# Replacements in a minibinder against a bacterial adenylate/guanylate cyclase domain-containing protein

Target, a bacterial adenylate/guanylate cyclase domain-containing protein (possibly one domain of it): MTTWTELEQTAQEAELVVAFFDITNFQKTVRSWSSQEMINFMGEYYEFVGEIVAAYNGRLIKFLGDAGLIAFLPEDTDNAAKMLLELQEKGDAWLADRPLRSRHIIKAHYGPLACGLFGTRDEKRFDILGDTVNTAATLASNGVAITPQLFRKLSPEMRQAFKKHTPPITYIANGDSHG

Starting minibinder: DREINKLWDKILKIANEKGVDPTGVIYQVDDLSAKQQKLVLKVFLKVLGTKSEKEAEKNLDKLEKQLIKSGVSKKDAKKLTDDMFDVWEKVMNR

Predicted structure:
């Protein structure tokens, strides 16, 4: 059984669930915001996302403006899928309670990657790197989309929350549009 | 099991590159023991690496017999290897 503490001790290859999310129309909306409005929104948003991720034993790797990178250990694969669906449902509701015309675009993959503490000599932080991360980040999604590599690792029960989507083959949330 | 995950990753990359749906094969392999899964996935990767229909059929016929011997029903073994062939055929034609 792999732990986050174990992965931080030495840079190494690991197999992880990788999720990437962002929100639609963010740049257009925030163009008119003051710095204070941005500070208040991003502060609340990051805490909101962080609580959802932590509730499912996920590791928030980093935020990238309105986007973020999340990882899960292999034993938390069903939890990862639940987190994706909850972030969409509660996250889109959270955005709708604000003057934003935004929703979440969430995508996830499973595979081998490099992980460990990376950075300058004095500012190391845990990070994940490689093709698995790139695959998650560039996956086409209109809501929640996962790759076959992740889908196959889900329990039979968890798979019922997803449906097949057109080539390249992905699995999307049951409530999401195909088009 | 890391070996099963590695084999699947290679197979799924091939299928995804050609837009071929692997879902039916995923479900059927998932029902097998770990030993049976490794056997199936090694053969599947070998089959996906050939352009010869004759070679693909030969390897899948052999796999079907091996699965039956290992305790998989004749019906289930045939359905799995037929579906694996369907994936191979689609990969080769796209």
């Amino acid at each position: 059984m792999t732990t986050w503490t174990e992965l931080e001790q030495t840079a190494q290859e690991a197999e992880l669930v990788v999720a990437f999310f962002d929100i639609t129309n963010f740049q257009k909306t925030v163009r008119s915001w003051s710095s204070q409005e941005m500070i208040n929104f991003m502060g609340e948003y990051y805490e909101f996302v962080g609580e959802i991720v932590a509730a499912y034993n996920g590791r928030l790797i980093k935020f990238l403006g309105d986007a973020g990178l999340i990882a899960f250990l292999p034993e938390d694969t069903d939890n990862a899928a639940k987190m994706l669906l909850e972030l969409q449902e509660k996250g889109d509701a959270w955005l709708a309670d604000r003057p934003l015309r935004s929703r979440h675009i969430i995508k996830a993959h499973y595979g081998p990657l490099a992980c460990g503490l990376f950075g300058t000599r004095d500012e190391k932080r845990f990070d994940i790197l490689g093709d698995t991360v790139n695959t998650a980040a560039t996956l086409a999604s209109n809501g929640v989309a996962i790759t076959p590599q992740l889908f196959r690792k889900l329990s039979p029960e968890m798979r019922q929350a997803f449906k097949k989507h057109t080539p390249p083959i992905t699995y999307i949330a049951n409530g999401d549009s195909h088009g | 099991d890391r070996e099963i995950n590695k084999l699947w990753d290679k197979i799924l990359k091939i299928a995804n590159e050609k837009g071929v749906d692997p879902t039916g094969v995923i479900y059927q392999v998932d029902d097998l023991s770990a030993k049976q899964q490794k056997l199936v996935l090694k053969v599947f990767l070998k089959v996906l690496g050939t352009k010869s229909e004759k070679e693909a059929e030969k390897n899948l016929d052999k796999l079907e017999k091996q699965l039956i011997k290992s305790g998989v029903s004749k019906k289930d073994a045939k359905k799995l290897t037929d579906d694996m062939f369907d994936v191979w055929e689609k990969v080769m034609n796209r």

All structures and binding outcomes here came from computation, and none was measured.

## I26A

The I26A mutant scored below its parent, the best design so far, and was dropped. Ile26, on binder helix 2, had rested against target Arg152, and with alanine the model could not place the binder reliably. Arginine has a long hydrocarbon stem, which a lone methyl group probably covered poorly.

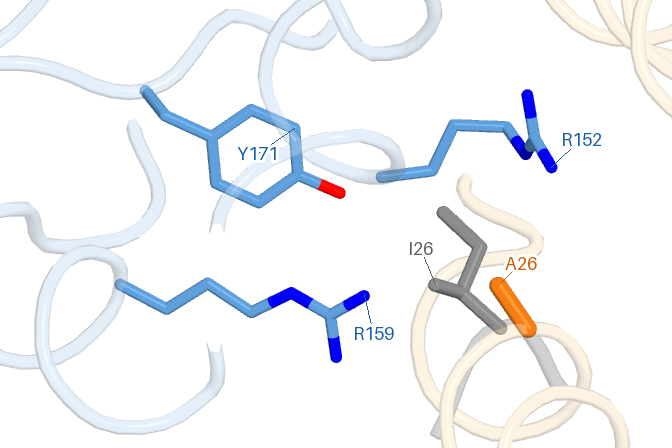
I26A overlaid on the parent's pose, with the old side chain gray, the new one orange, and target Arg152, Arg159 and Tyr171 blue. The close-ups each come from a single predicted structure, whose polar contacts are dashed; only those that persist from model to model count as bonds in the text.

## W8D, N16W and D30W

Together, W8D, N16W and D30W gave a predicted loss. In the parent, binder Trp8 lay against target Arg152, binder Asn16 hydrogen-bonded to the backbone of target Ile169, and binder Asp30 formed a salt bridge with target Arg159. The mutant changed all three chemistries and had no dependable pose, so no single replacement could be blamed.

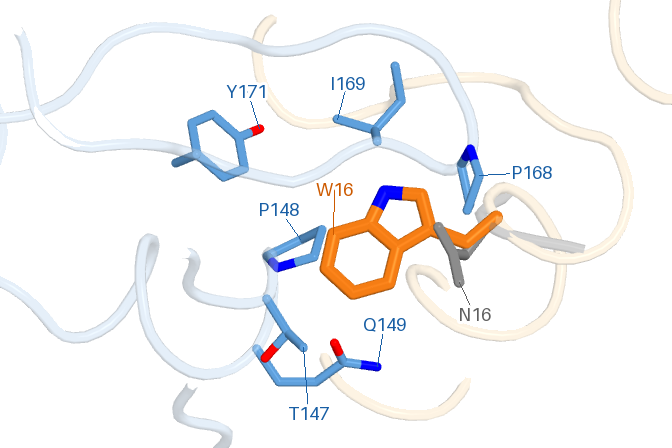
N16W overlaid on the parent's pose, near target Pro148, Gln149 and Ile169.

## N16L

Predicted binding was reduced by N16L. Leucine is close to asparagine in size, but its side chain cannot hydrogen-bond to the backbone of target Ile169. The binder's placement became uncertain, suggesting that a polar group mattered at this site on helix 1.

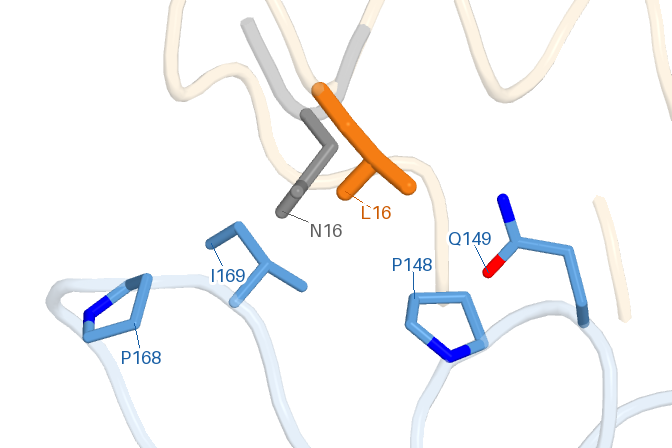
N16L with target Pro148, Gln149, Pro168 and Ile169.

## E53K

E53K brought a predicted gain, and this mutant became the parent. Neither glutamate nor lysine at this position on binder helix 4 kept a steady contact with the target, so the contacts did not explain why reversing the charge helped.

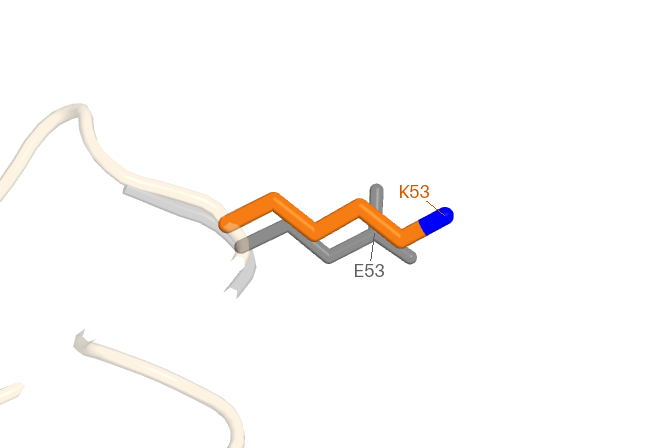
E53K, with no target residue near enough to draw.

## L12I

The L12I mutant scored far below the new parent. Leu12, on binder helix 1, had sat against target Pro148 and Gln149, and the mutant had no convincing binding mode. Isoleucine branches closer to the backbone, but that small change in shape did not by itself explain so large a drop.

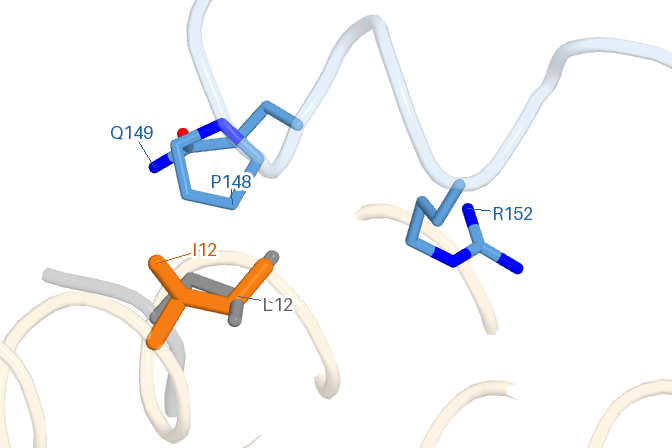
L12I with target Pro148, Gln149 and Arg152.

## N16W, T23M and D30E

A large predicted loss followed N16W, T23M and D30E. Binder Thr23 had both touched and hydrogen-bonded to target Tyr171, and methionine lacks its hydroxyl. Tryptophan removed the amide that bonded to target Ile169, while glutamate lengthened the acid facing target Arg159. Any of these might have contributed, and the resulting pose was too uncertain to interpret.

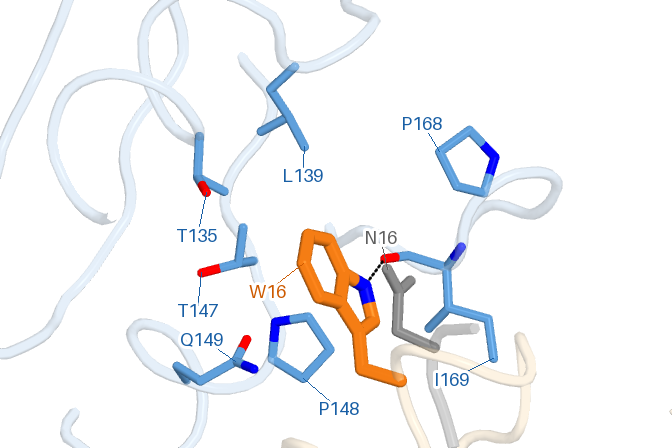
N16W among target residues including Pro148, Gln149 and Ile169.

## I4L, D9S and P22V

With I4L, D9S and P22V, the design was expected to be a much weaker binder. Binder Ile4 had only grazed target Arg152, whereas binder Asp9 hydrogen-bonded to target Gln149 and binder Pro22 leaned on target Ile169. No reliable pose remained. Serine's shorter reach or the missing proline ring may have mattered, but their effects were not separated.

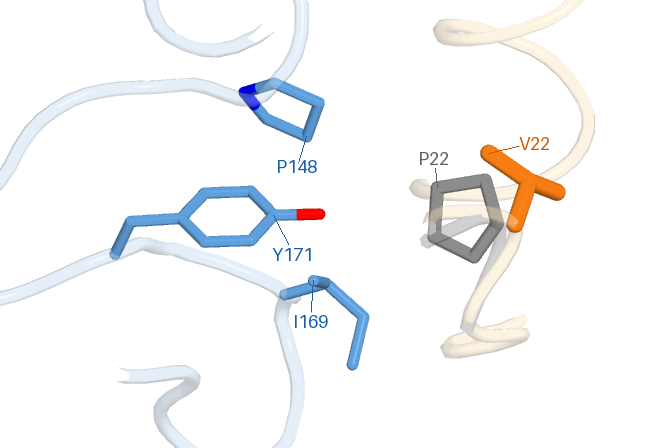
P22V overlaid on the parent's pose, with target Pro148, Ile169 and Tyr171.

## L12I and Y27V

Predicted binding was essentially unchanged by L12I with Y27V, and the parent stayed. Binder Ile12 kept leucine's contacts with target Pro148 and Gln149, and binder Asn16 gained packing against target Ile169. Binder Val27 only brushed target Phe151 and Arg159, where tyrosine had packed. Since L12I alone had fared so badly, its effect appeared to depend on the surrounding sequence.

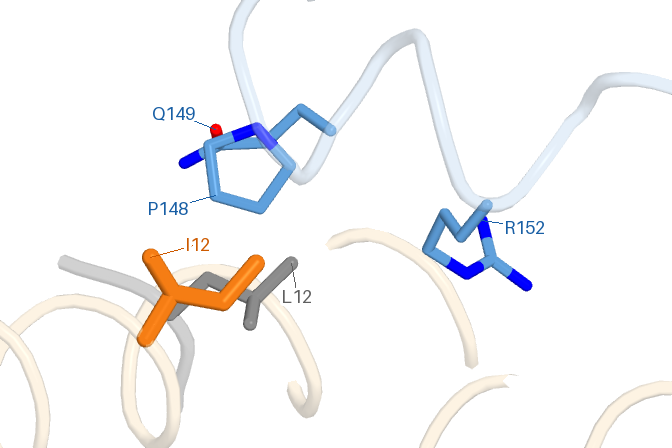
L12I beside target Pro148, Gln149 and Arg152.

## N16Q and V25I

N16Q with V25I improved predicted binding, and both were carried forward. Binder Gln16, an amide one carbon longer than asparagine, traded the bond to target Ile169 for one to target Gln149 and also lay against target Pro148. Binder Thr23 gained contact with target Lys164. Binder position 25 had no lasting target contact before or after, although an indirect contribution could not be excluded.

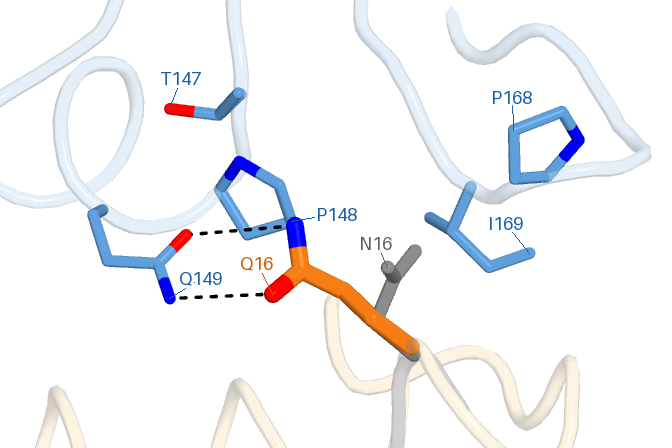
N16Q with target Thr147, Pro148, Gln149, Pro168 and Ile169.

## D9E and L12F

The mutant carrying D9E and L12F was much less likely to bind, by the model. Binder Asp9 and Leu12 had both met target Gln149, with the leucine also covering target Pro148. Enlarging two neighbors on one helix face may have crowded this patch, though there was no trustworthy pose to confirm it.

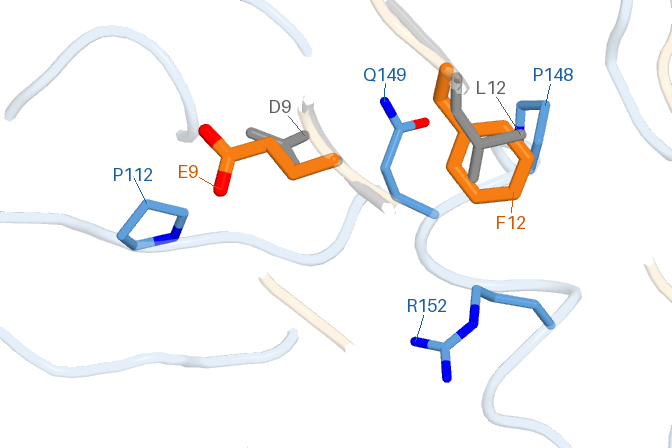
L12F and D9E overlaid on the parent's pose, with target Pro112, Pro148, Gln149 and Arg152.

## L12D, T23F and I25L

Predicted binding fell sharply with L12D, T23F and I25L. Aspartate put a charge where binder Leu12 had covered target Pro148 and Gln149. Phenylalanine put a bulky ring where binder Thr23 had fitted against target Lys164 and hydrogen-bonded to target Tyr171. Either could explain why the binder lost its defined pose, although I25L was not ruled out.

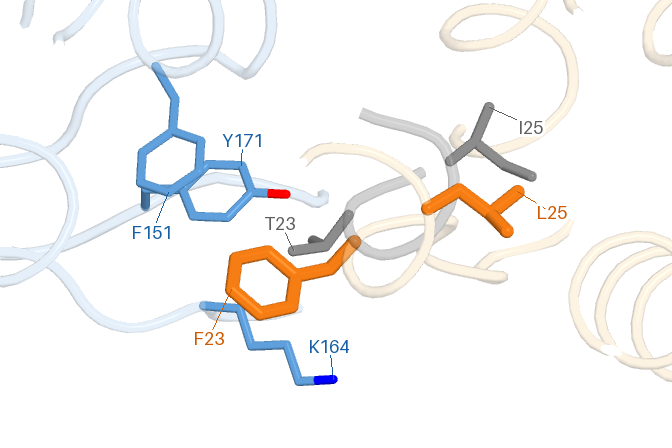
T23F and I25L with target Phe151, Lys164 and Tyr171.

## L12I, A15L and Y27V

The combination of L12I, A15L and Y27V scored above the parent and replaced it. Binder Ile12 retained the packing against target Pro148 and Gln149, while binder Val27 made only glancing contact with target Arg159. Binder Gln16 switched its hydrogen bond from target Gln149 to the backbone of target Ile169.

Binder Leu15, like the alanine before it, had no steady target contact. The other two replacements had been neutral as a pair, so A15L may have helped indirectly, but that earlier test used a different parent.

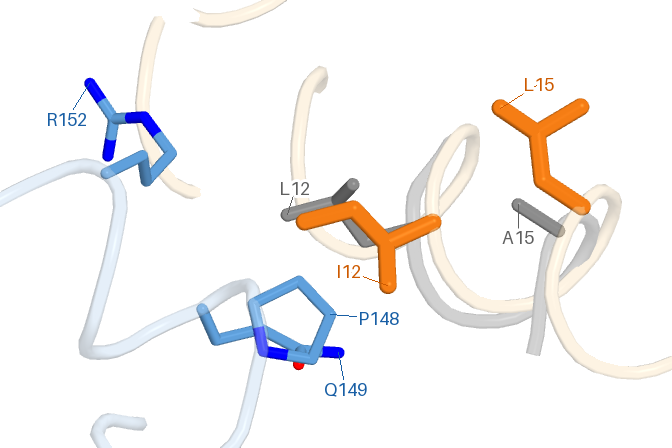
L12I and A15L with target Pro148, Gln149 and Arg152.

## N5Q, I26V and D30N

N5Q, I26V and D30N produced a large predicted loss. Binder Asn5 had hydrogen-bonded to target Glu15 and Arg152, binder Ile26 had lain against that same arginine, and binder Asp30 had paired with target Arg159. Each replacement was chemically modest, yet a longer amide, a smaller hydrophobe and a lost charge together left no credible pose.

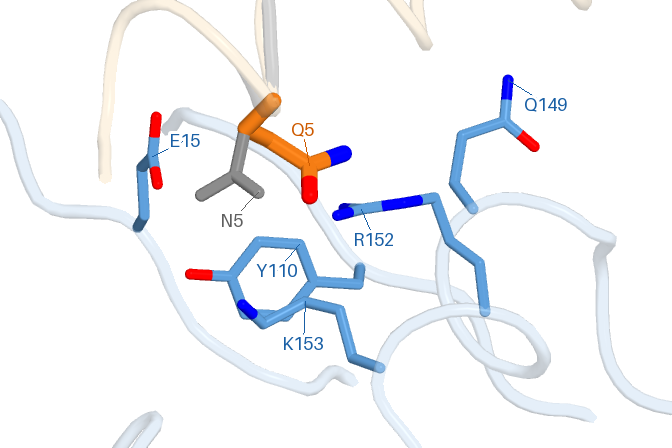
N5Q overlaid on the parent's pose, near target Glu15, Arg152 and Lys153.

## D21N and V27L

The D21N and V27L mutant was expected to be a far weaker binder. In the binder loop, Asn21 still touched target Lys164 but could not form aspartate's salt bridge, and binder Pro22 lost contact with target Pro148. Binder Leu27 skimmed target Arg159 just as valine had, making the missing charge the likelier cause.

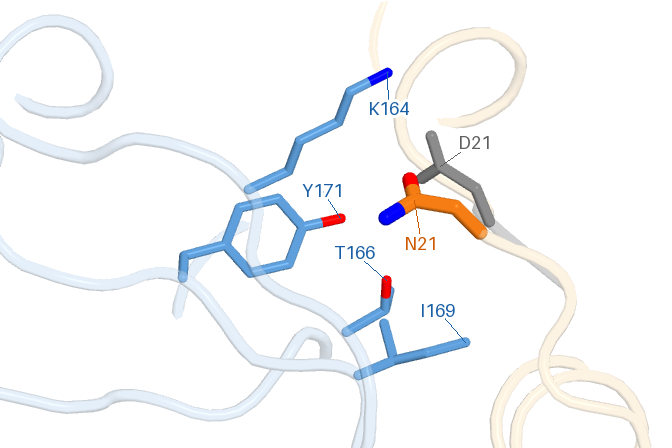
D21N with target Lys164, Thr166, Ile169 and Tyr171.

## V20A and I26Y

Predicted binding was greatly reduced by V20A with I26Y. Binder Tyr26 reached target Phe151 as well as Arg152, and binder position 20 kept its marginal contact with target Ile169. However, binder Pro22 lost its packing against target Pro148 and Ile169. The larger ring, the smaller loop residue or both may have shifted how helix 2 sat.

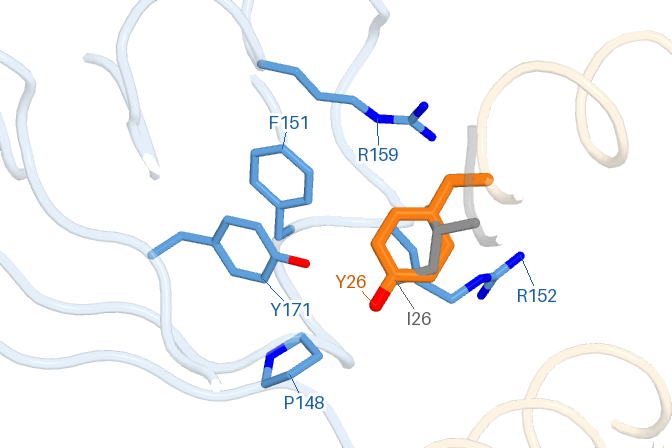
I26Y among target residues including Phe151, Arg152 and Arg159.

## N5D and I12L

N5D with I12L scored below the parent. Binder Asp5 formed salt bridges with target Arg152 and Lys153, but it also placed a negative charge beside target Glu15, to which asparagine had hydrogen-bonded. Binder Leu12 kept isoleucine's contacts, while binder Gln16 lost its bond to target Ile169. Repulsion and that lost bond may have outweighed the new charge pairs.

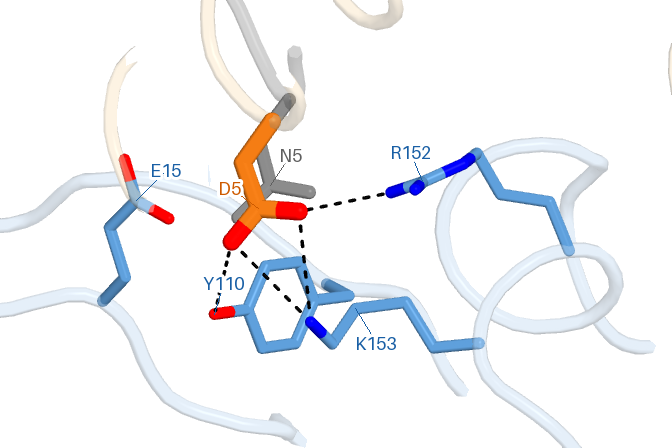
N5D with target Glu15, Tyr110, Arg152 and Lys153.

## P22L

P22L left predicted binding about level and was not kept. Binder Leu22 gave up proline's packing against target Pro148 and Ile169 and only grazed target Tyr171. A new contact between binder Thr23 and target Phe151 may have compensated.

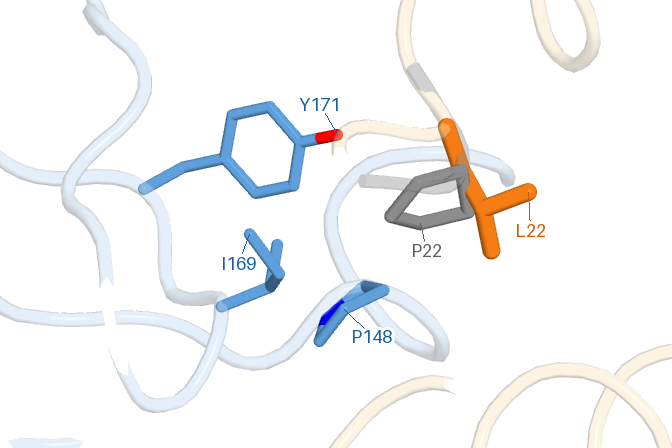
P22L with target Pro148, Ile169 and Tyr171.

## The final design

The best design carried L12I, A15L, N16Q, V25I, Y27V and E53K. It scored far above the start, and its interface was predicted with confidence.

Final sequence: DREINKLWDKIIKILQEKGVDPTGIIVQVDDLSAKQQKLVLKVFLKVLGTKSKKEAEKNLDKLEKQLIKSGVSKKDAKKLTDDMFDVWEKVMNR

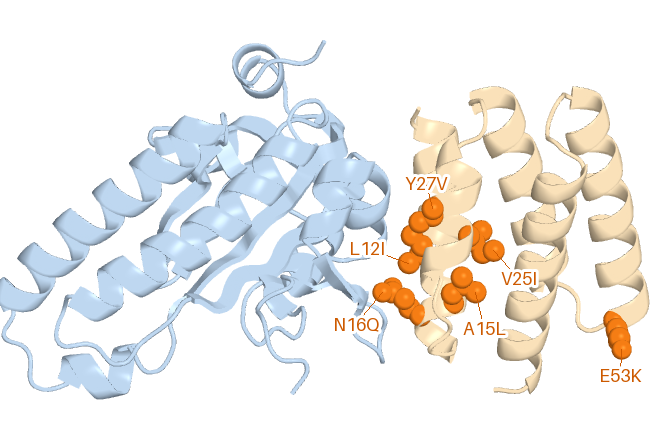
The final complex, with the target pale blue, the binder pale orange and side chains that differ from the start as orange spheres.

## What this target wants from a binder

The predictions favored nonpolar packing around target Pro148, Gln149 and Arg152, supplied by binder Trp8, Ile26 and either leucine or, depending on context, isoleucine at position 12. They also favored acids at binder positions 21 and 30, opposite target Lys164 and Arg159. In the final model, binder Arg2 added a salt bridge to target Glu13.

The preferred hydrogen bonds joined binder Asn5 to target Glu15 and Arg152, binder Asp9 to target Gln149, an amide at binder position 16 to the backbone of target Ile169, and binder Thr23 to target Tyr171. Binder Pro22 and Tyr27 made contacts but could be replaced.

In the binder, the predictions argued against alanine at 26 and leucine at 16. Less certainly, because the replacements came in groups, they disfavored an acid at 5, charge at 12, aromatic rings at 12, 16, 23 or 26, and removing the charge at 21 or 30. Every predicted gain included a replacement with no steady target contact, so positions outside the interface also deserved attention.